# Design review: a minibinder against a bacterial Mut7-C RNAse domain-containing protein

The site on this bacterial Mut7-C RNAse domain-containing protein posed a problem of mixed chemistry. Aromatic and aliphatic side chains lay among lysines, arginines and small polar groups, so a binder had to cover nonpolar surface without stranding the charges and hydrogen-bonding groups beside it.

Target sequence: MNSKSEICFAAEPTLGKLAKWLRILGFDTSYDPVVSTKKNMDSGRKNRILLTRTERVRDGKLLQECIFITSNNPFEQLRQVIDTLGIIYTDTHPFSRCIRCNIRIQPVDKGSVRGSVPDFIWQTRDIFQICGRCRRIFWPGSHTQRSHDIIMRLFDRYDNR

Starting minibinder, 92 residues: LSKDMIEEMKALIKEYISYVEKKGGITPDKFVKNAEDLFYEFVYERADYYPDDDFSVEEAKKAYFSLLRKDVKDYPELASFAESEAMKKALQ

This is the structural model for those sequences.
């Protein structure tokens, strides 16, 4: 029933903000503006939907799917992807993935991160997560609340779904 | 800087000063250093979680420390920190 949560994307260099939003929603989204689109498509040896602003059809008799992104506005770009693929909120896993490294983040013991985050944060927060690749530490904050509000607005139009 | 970014800064600053006031015993240098660490973490996370929101880090830092200096004056035991050398350097 939750098969769309496993959709993987590759974003071309001009779609960096869209790629970040898809990672915020928990989708595996390959994006590296300094490597070729082909290398991004092949990342992790996964079948990826290409997010592109190029009109020409790729010579992809090799079963590559793509979405032609029409807007210059990142929120409208994200809306287009959601609408095209019929993604509903329950297909998403918000804040489950390191936005920078594109891997899932894991719980980490609060005691083990003392000294690695601002002291005020350590003293006032109880739950911490870590990216196993870049070691960035995550915790609940006001920026996650604003992102949550934007996510809710994205899916408001689908209250029948 | 956007209106909502300013409001988030204000809320963060208020929570931070209140925490410092309750703990006590902090020097002006430590107060400002800890506030700066908190600022960079705030900016880092905002850039990640609001990809659409472009802002200048230099402008944001000046706004943040201006708000911090203004608000700390409302706390009698910390009010002198507003005019400390550490605060002046942070506002440069």
């Amino acid at each position: 029933m939750n098969s769309k949560s496993e959709i993987c994307f590759a974003a071309e260099p001009t779609l960096g903000k869209l790629a970040k939003w898809l990672r915020i929603l928990g989708f595996d989204t390959s994006y590296d503006p300094v490597v070729s689109t082909k290398k991004n498509m092949d990342s992790g040896r996964k079948n990826r939907i290409l997010l592109t602003r190029t009109e020409r059809v790729r010579d992809g008799k090799l079963l590559q799917e793509c979405i032609f992104i029409t807007s210059n506005n990142p929120f409208e770009q994200l809306r287009q992807v959601i609408d095209t693929l019929g993604i509903i909120y329950t297909d998403t896993h918000p804040f489950s993935r390191c936005i920078r490294c594109n891997i899932r983040i894991q719980p980490v013991d609060k005691g083990s991160v003392r000294g690695s985050v601002p002291d005020f944060i350590w003293q006032t927060r109880d739950i911490f997560q870590i990216c196993g690749r870049c070691r960035r530490i995550f915790w609940p904050g006001s920026h996650t609340q604003r992102s949550h509000d934007i996510i809710m607005r994205l899916f408001d139009r689908y209250d029948n779904r | 800087l956007s209106k909502d970014m300013i409001e988030e800064m204000k809320a963060l600053i208020k929570e931070y000063i209140s925490y410092v006031e309750k703990k006590g015993g902090i020097t002006p240098d430590k107060f400002v250093k800890n506030a700066e660490d908190l600022f960079y973490e705030f900016v880092y996370e905002r850039a990640d979680y609001y990809p659409d929101d472009d802002f200048s880090v230099e402008e944001a830092k000046k706004a943040y420390f201006s708000l911090l200096r203004k608000d700390v004056k409302d706390y009698p035991e910390l009010a002198s920190f507003a005019e400390s050398e550490a605060m002046k350097k942070a506002l440069q």

All structures and binding effects here were computed, not measured, and each verdict reflects how a structure-predicting model rated the interface. Every round changed the running best, which was initially the starting design.

## Round 1: E45Q and D52E

Binder E45, in helix 2, hydrogen-bonded to target H143, while binder D52, in the following loop, hydrogen-bonded to target W21 and rested against P74. With E45Q and D52E, predicted affinity was essentially unchanged, and the starting design stayed. Both new side chains kept those hydrogen bonds, although the longer E52 leaned on W21 instead of P74.

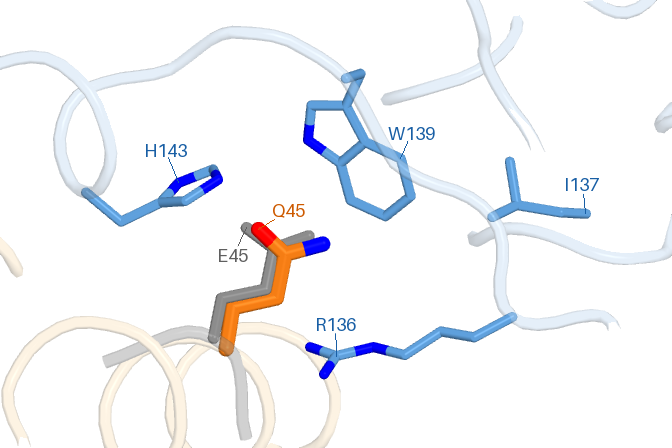
E45Q is shown with the old side chain in gray, the new one in orange, and target R136, I137, W139 and H143 in blue. The close-ups each come from a single predicted structure, whose polar contacts are dashed; the discussion ignores those that don't recur across predictions.

## Round 2: E15K and D52L

E15K reversed the charge of a helix 1 residue that lay against target F120 and formed a salt bridge with R125. D52L removed the carboxylate bonded to target W21. Predicted affinity fell sharply, and the pair was dropped. The variant could not be placed reliably on the target. Repulsion between K15 and R125 was a plausible cause, but either change could have contributed.

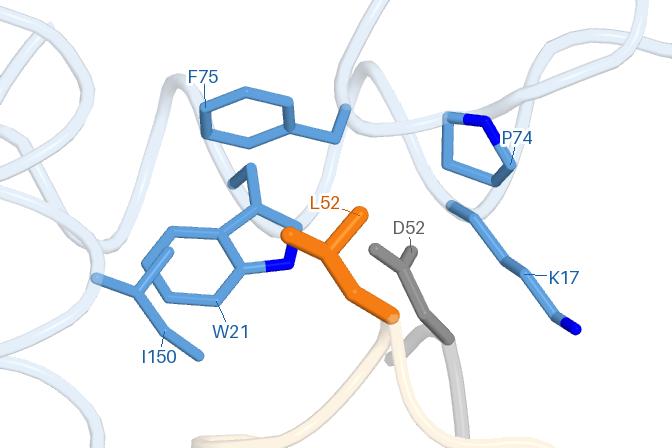
D52L is shown with target K17, W21, P74, F75 and I150.

## Round 3: D4S and E45L

D4S shortened the list of acids in helix 1 by removing one paired with target R146, and E45L replaced the hydrogen-bond partner of target H143. The modelled interaction was about as strong as before, and neither change was kept. S4 hydrogen-bonded to R146, and L45 contacted target W139 and H143, perhaps making up for the lost polar interactions.

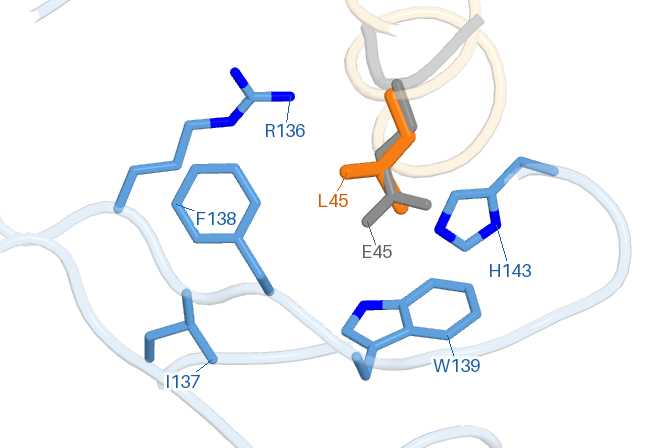
E45L appears beside target R136, I137, F138, W139 and H143.

## Round 4: E15F and A47Y

Two aromatic rings replaced binder E15, the partner of target F120 and R125, and A47, a helix 2 residue that only grazed target K20. The variant underperformed badly in silico and was set aside. No dependable pose emerged, so the lost salt bridge and crowding at position 47 remained only possible explanations.

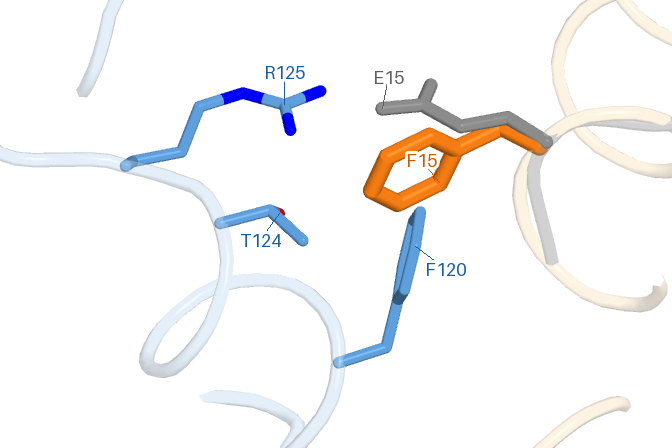
E15F is shown near target F120, T124 and R125, with the variant laid onto the earlier design's pose.

## Round 5: E45Q

E45Q alone exchanged the acid beside target H143 for an amide of similar size. Predicted affinity rose, and this became the running best. Q45 kept the hydrogen bond and packing with H143 and added contact with target W139. A neutral amide probably cost less to shield from water among these rings. Comparison with round 1 suggested that D52E had cancelled the benefit there.

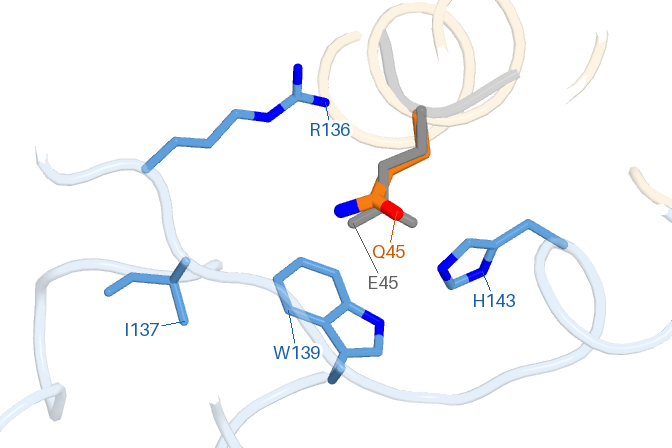
E45Q is drawn among target R136, I137, W139 and H143.

## Round 6: D52W

Binder D52 sat against target W21 and P74 and hydrogen-bonded to W21. Replacing it with tryptophan was computed to be unfavorable, so aspartate stayed. W52 contacted target W21 and I150 but gave up the hydrogen bond and P74. Extra nonpolar surface apparently did not replace the fit of a short polar side chain.

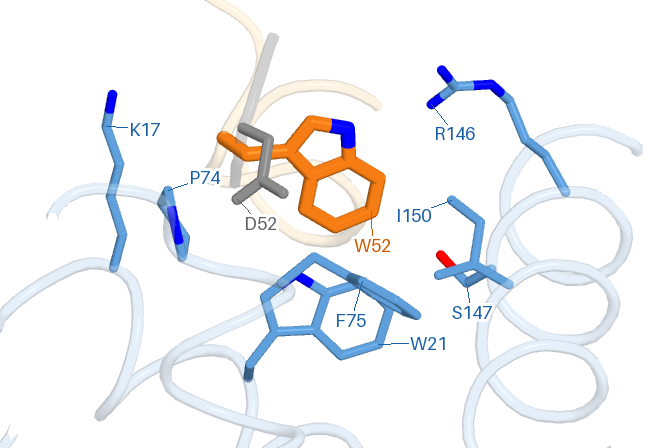
D52W is shown with target residues including W21, P74, F75 and I150.

## Round 7: Q45V and D52K

Q45V put a short, branched side chain where glutamine had met target W139 and H143, and D52K reversed the charge beside target W21 and P74. The modelled interaction got weaker, and the running best held. V45 retained only packing against H143, while K52 found no stable partner. Each position lost a hydrogen bond, and either loss might have mattered.

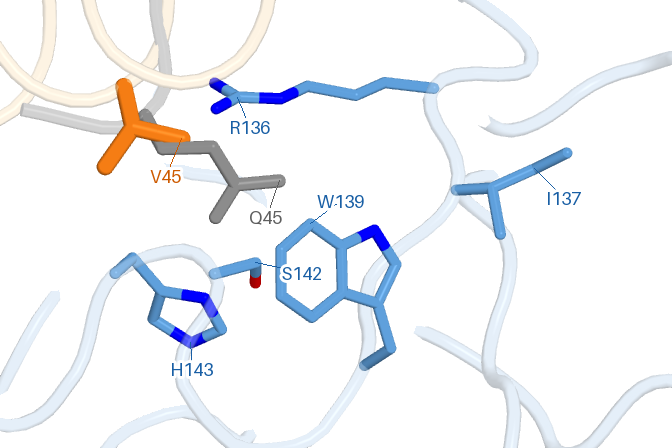
Q45V appears with target R136, I137, W139, S142 and H143.

## Round 8: E41A and Y44E

In binder helix 2, E41 lay against target P118 and W139, and Y44 against target R136. With E41A and Y44E, the design outperformed the running best in silico, and both changes were carried forward. A41 kept the same partners, and E44 added a salt bridge to R136. In effect, an acid had moved from a nonpolar patch to a positive partner. That was a likely source of the gain, although neither change was tested alone.

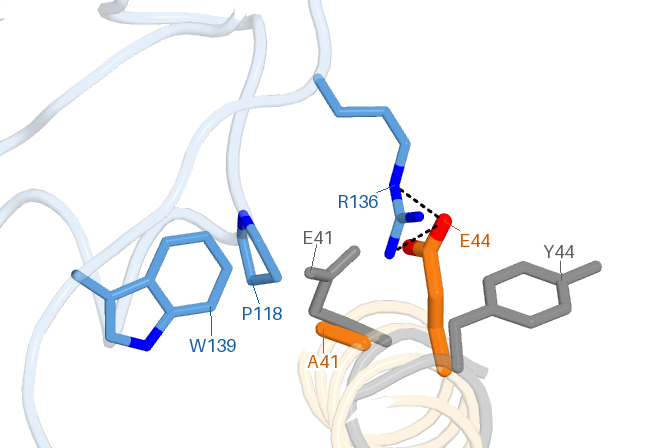
E41A and Y44E are shown with target P118, R136 and W139.

## Round 9: A47D and P51D

Aspartates replaced binder A47, at the edge of target K20, and loop residue P51, which nestled among target K17, K20, W21 and I24. Predicted affinity fell, and both were discarded. D47 remained peripheral. D51 formed a salt bridge with K20 and still touched K17, but lost W21 and I24. Proline's nonpolar ring and rigid backbone may have been worth more than the new charge pair.

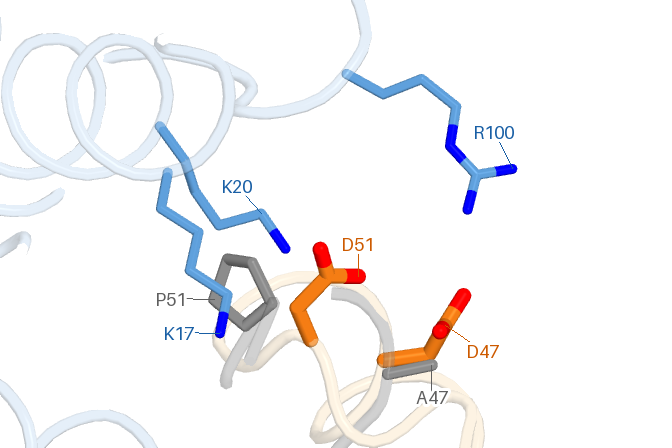
P51D and A47D are shown near target K17, K20 and R100, with the old binder laid onto the new pose.

## Round 10: F42H and D54G

F42H altered a helix 2 residue with no consistent target contact, while D54G removed a loop acid paired with target K17. The combination was computed to be unfavorable and was not kept. H42 reached target H143, but G54 held no lasting contact. The missing salt bridge and a more flexible loop were plausible costs.

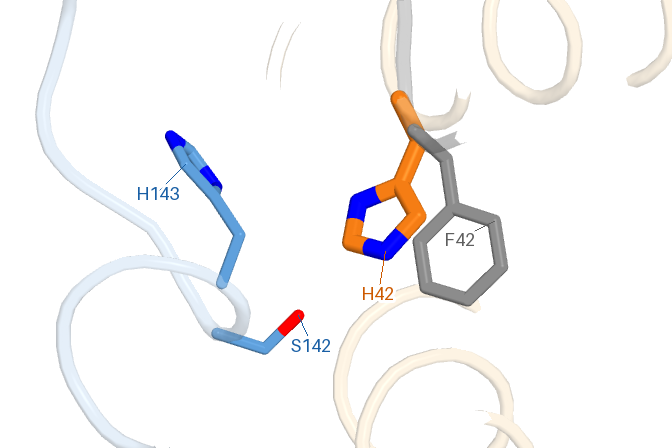
F42H is drawn beside target S142 and H143.

## Round 11: D4E and D37I

D4E lengthened the acid paired with target R146, and D37I replaced a helix 2 acid that merely brushed target P118. The modelled interaction got much weaker, leaving the running best in place. E4 kept the salt bridge and I37 settled against P118, so the contacts did not explain the decline.

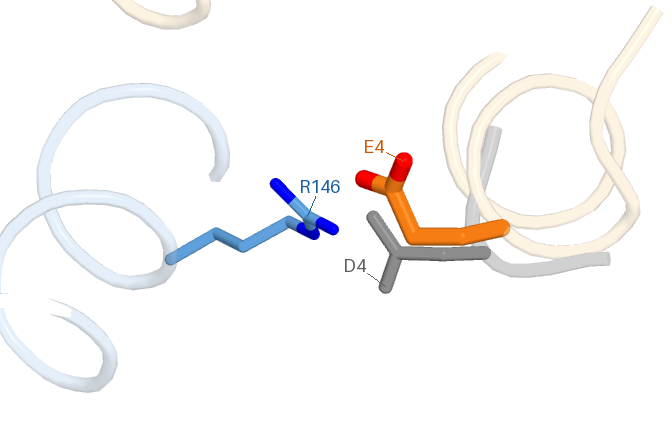
D4E is shown with target R146.

## Round 12: F42H and Y50H

Histidines replaced binder F42, which lacked a regular target partner, and loop residue Y50, which covered target H143, R146, S147 and I150 and hydrogen-bonded to the H143 backbone. Predicted affinity held roughly level, and neither change was adopted. H42 made only glancing contacts, while H50 kept the hydrogen bond but packed against just R146 and S147. A new salt bridge from binder E8 to R146 may have offset the reduced coverage.

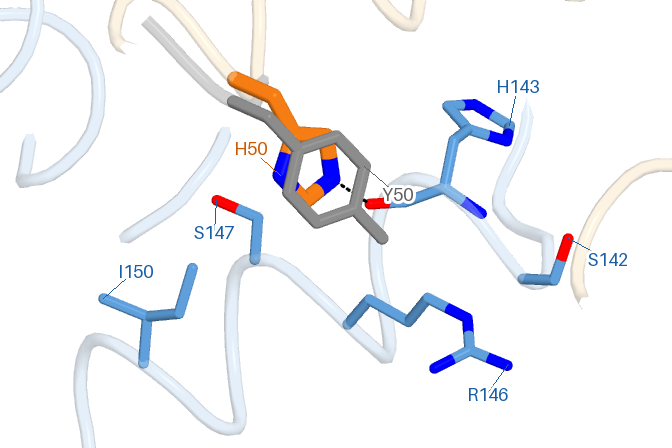
Y50H appears among target S142, H143, R146, S147 and I150.

## Round 13: E15V

Binder E15, which touched target F120 and paired with R125, was changed to valine. The variant underperformed in silico, and glutamate stayed. V15 still contacted F120 but could not form the salt bridge. This single change suggested that the charge pair mattered, though valine's poor fit in helices could also have played a part.

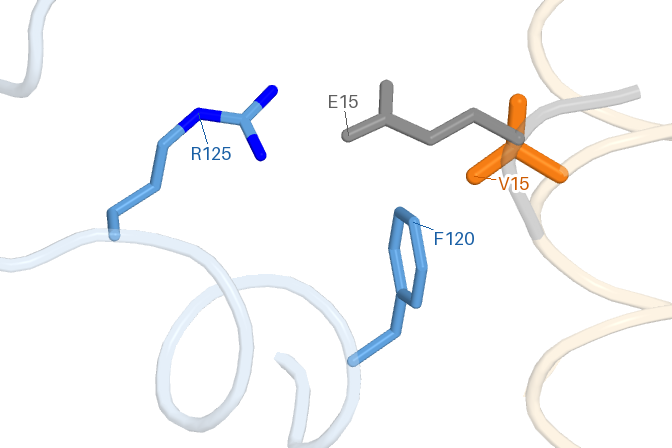
E15V is shown beside target F120 and R125.

## Round 14: Y49Q and Y50F

Y49Q removed a ring at the end of helix 2 that lay against target F95, I99 and F138. Y50F removed the hydroxyl from the neighboring tyrosine, which bonded to the backbone of target H143. Predicted affinity fell, and the pair was rejected. Q49 made hydrogen bonds to target K20, T144 and S147 but left the hydrophobic cluster, while F50 retained broad packing. The new polar contacts probably failed to repay the loss of aromatic burial.

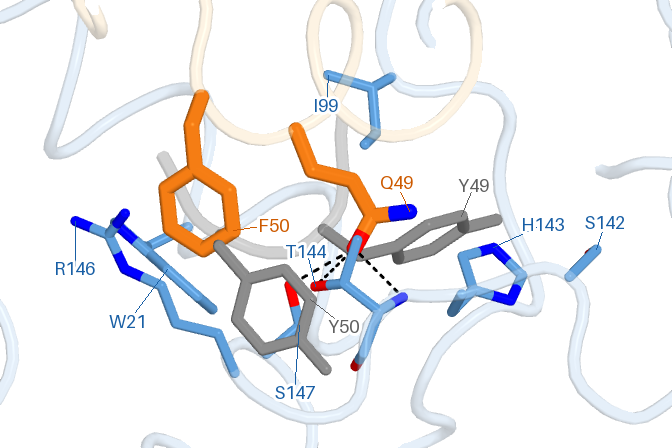
Y49Q and Y50F are drawn with target residues including W21, I99, T144, R146 and S147.

## Round 15: Y19F and Y50F

Two binder tyrosines became phenylalanines: Y19, in helix 1 against target F120, Q123 and T124, and Y50, against target H143, R146, S147 and I150. The modelled interaction got stronger, and the variant became the running best. Both rings kept those neighbors, although F50 lacked the hydrogen bond to the H143 backbone. Burying fewer hydroxyls may have helped, but the credit could not be divided. The result also pointed to Y49Q as the likelier liability in round 14.

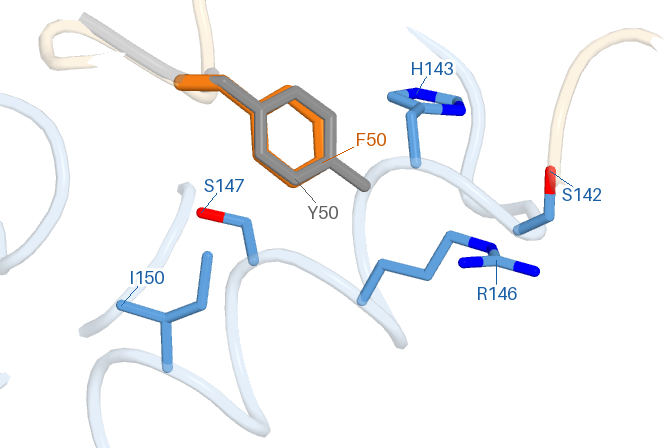
Y50F is shown with target S142, H143, R146, S147 and I150.

## Round 16: Q45S and Y49L

Q45S shortened the side chain that met target W139 and H143, and Y49L replaced the ring contacting target F95, I99, F138 and H143. Together they were computed to be strongly unfavorable, and neither was retained. S45 bonded instead to the backbone of target S142, while L49 lay against target I24, H143, T144 and S147. The smaller side chains seemed unable to reach W139 and the hydrophobic cluster.

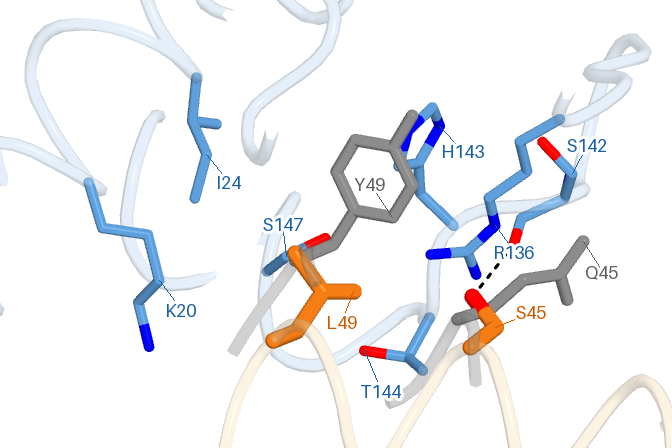
Y49L and Q45S appear with target residues including K20, I24, S142, H143 and S147.

## Round 17: D4E and E15M

D4E extended the salt-bridge partner of target R146, and E15M neutralized the acid that engaged target F120 and R125. Predicted affinity fell, and the running best stood. E4 preserved its salt bridge, whereas M15 lost R125 and only skimmed F120. This fitted a preference for an acid at position 15, although D4E had also appeared in round 11 and could have shared the blame.

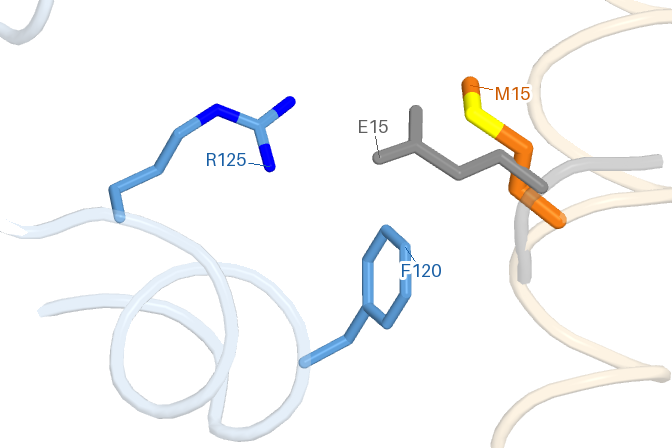
E15M is drawn beside target F120 and R125.

## The design with Y19F, E41A, Y44E, Q45 and F50

The overall best came from round 15 and carried Y19F, E41A, Y44E, E45Q and Y50F. It outperformed the starting design in silico by a wide margin, and its interface was predicted with confidence.

Final sequence: LSKDMIEEMKALIKEYISFVEKKGGITPDKFVKNAEDLFYAFVEQRADYFPDDDFSVEEAKKAYFSLLRKDVKDYPELASFAESEAMKKALQ

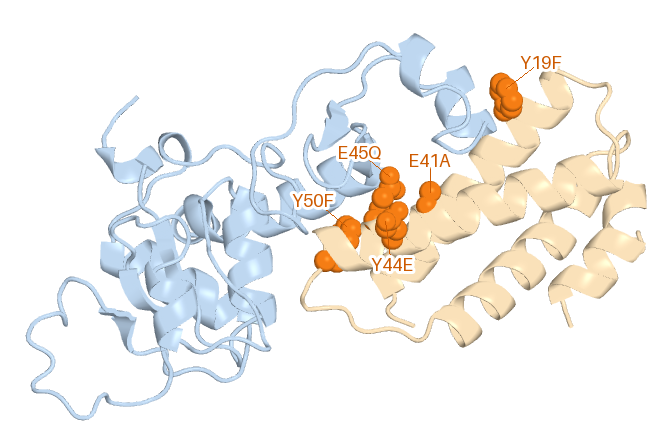
The whole final complex is shown with the target in pale blue, the binder in pale orange, and side chains that differ from the start as orange spheres.

## What the target wanted from a binder

The predictions favored acids placed opposite the target's positive groups. Binder E15 paired with target R125, E44 and D48 with R136, D54 with K17, and D4 with R146. Every variant that replaced E15 underperformed in silico, whereas serine at position 4 was tolerated alongside E45L. Near target W139, the preferred binder residues were neutral: glutamine at 45, which also bonded to target H143, and alanine at 41, tested only with Y44E.

The models also favored rings over the nonpolar patches: binder Y49 against target F95, I99 and F138, binder F19 against target F120, and binder F50 against target H143 and I150. In the binder's loop, proline at 51 and a short aspartate at 52 best suited the surface around target W21.

The predictions argued against nonaromatic residues at binder position 49, short side chains at 45, bulk or positive charge at 52, and giving up P51 or D54. The pairs D4E with D37I and E15F with A47Y were also strongly disfavored. Among these warnings, only those against E15V and D52W rested on single changes, so the others carried less certainty about any one position.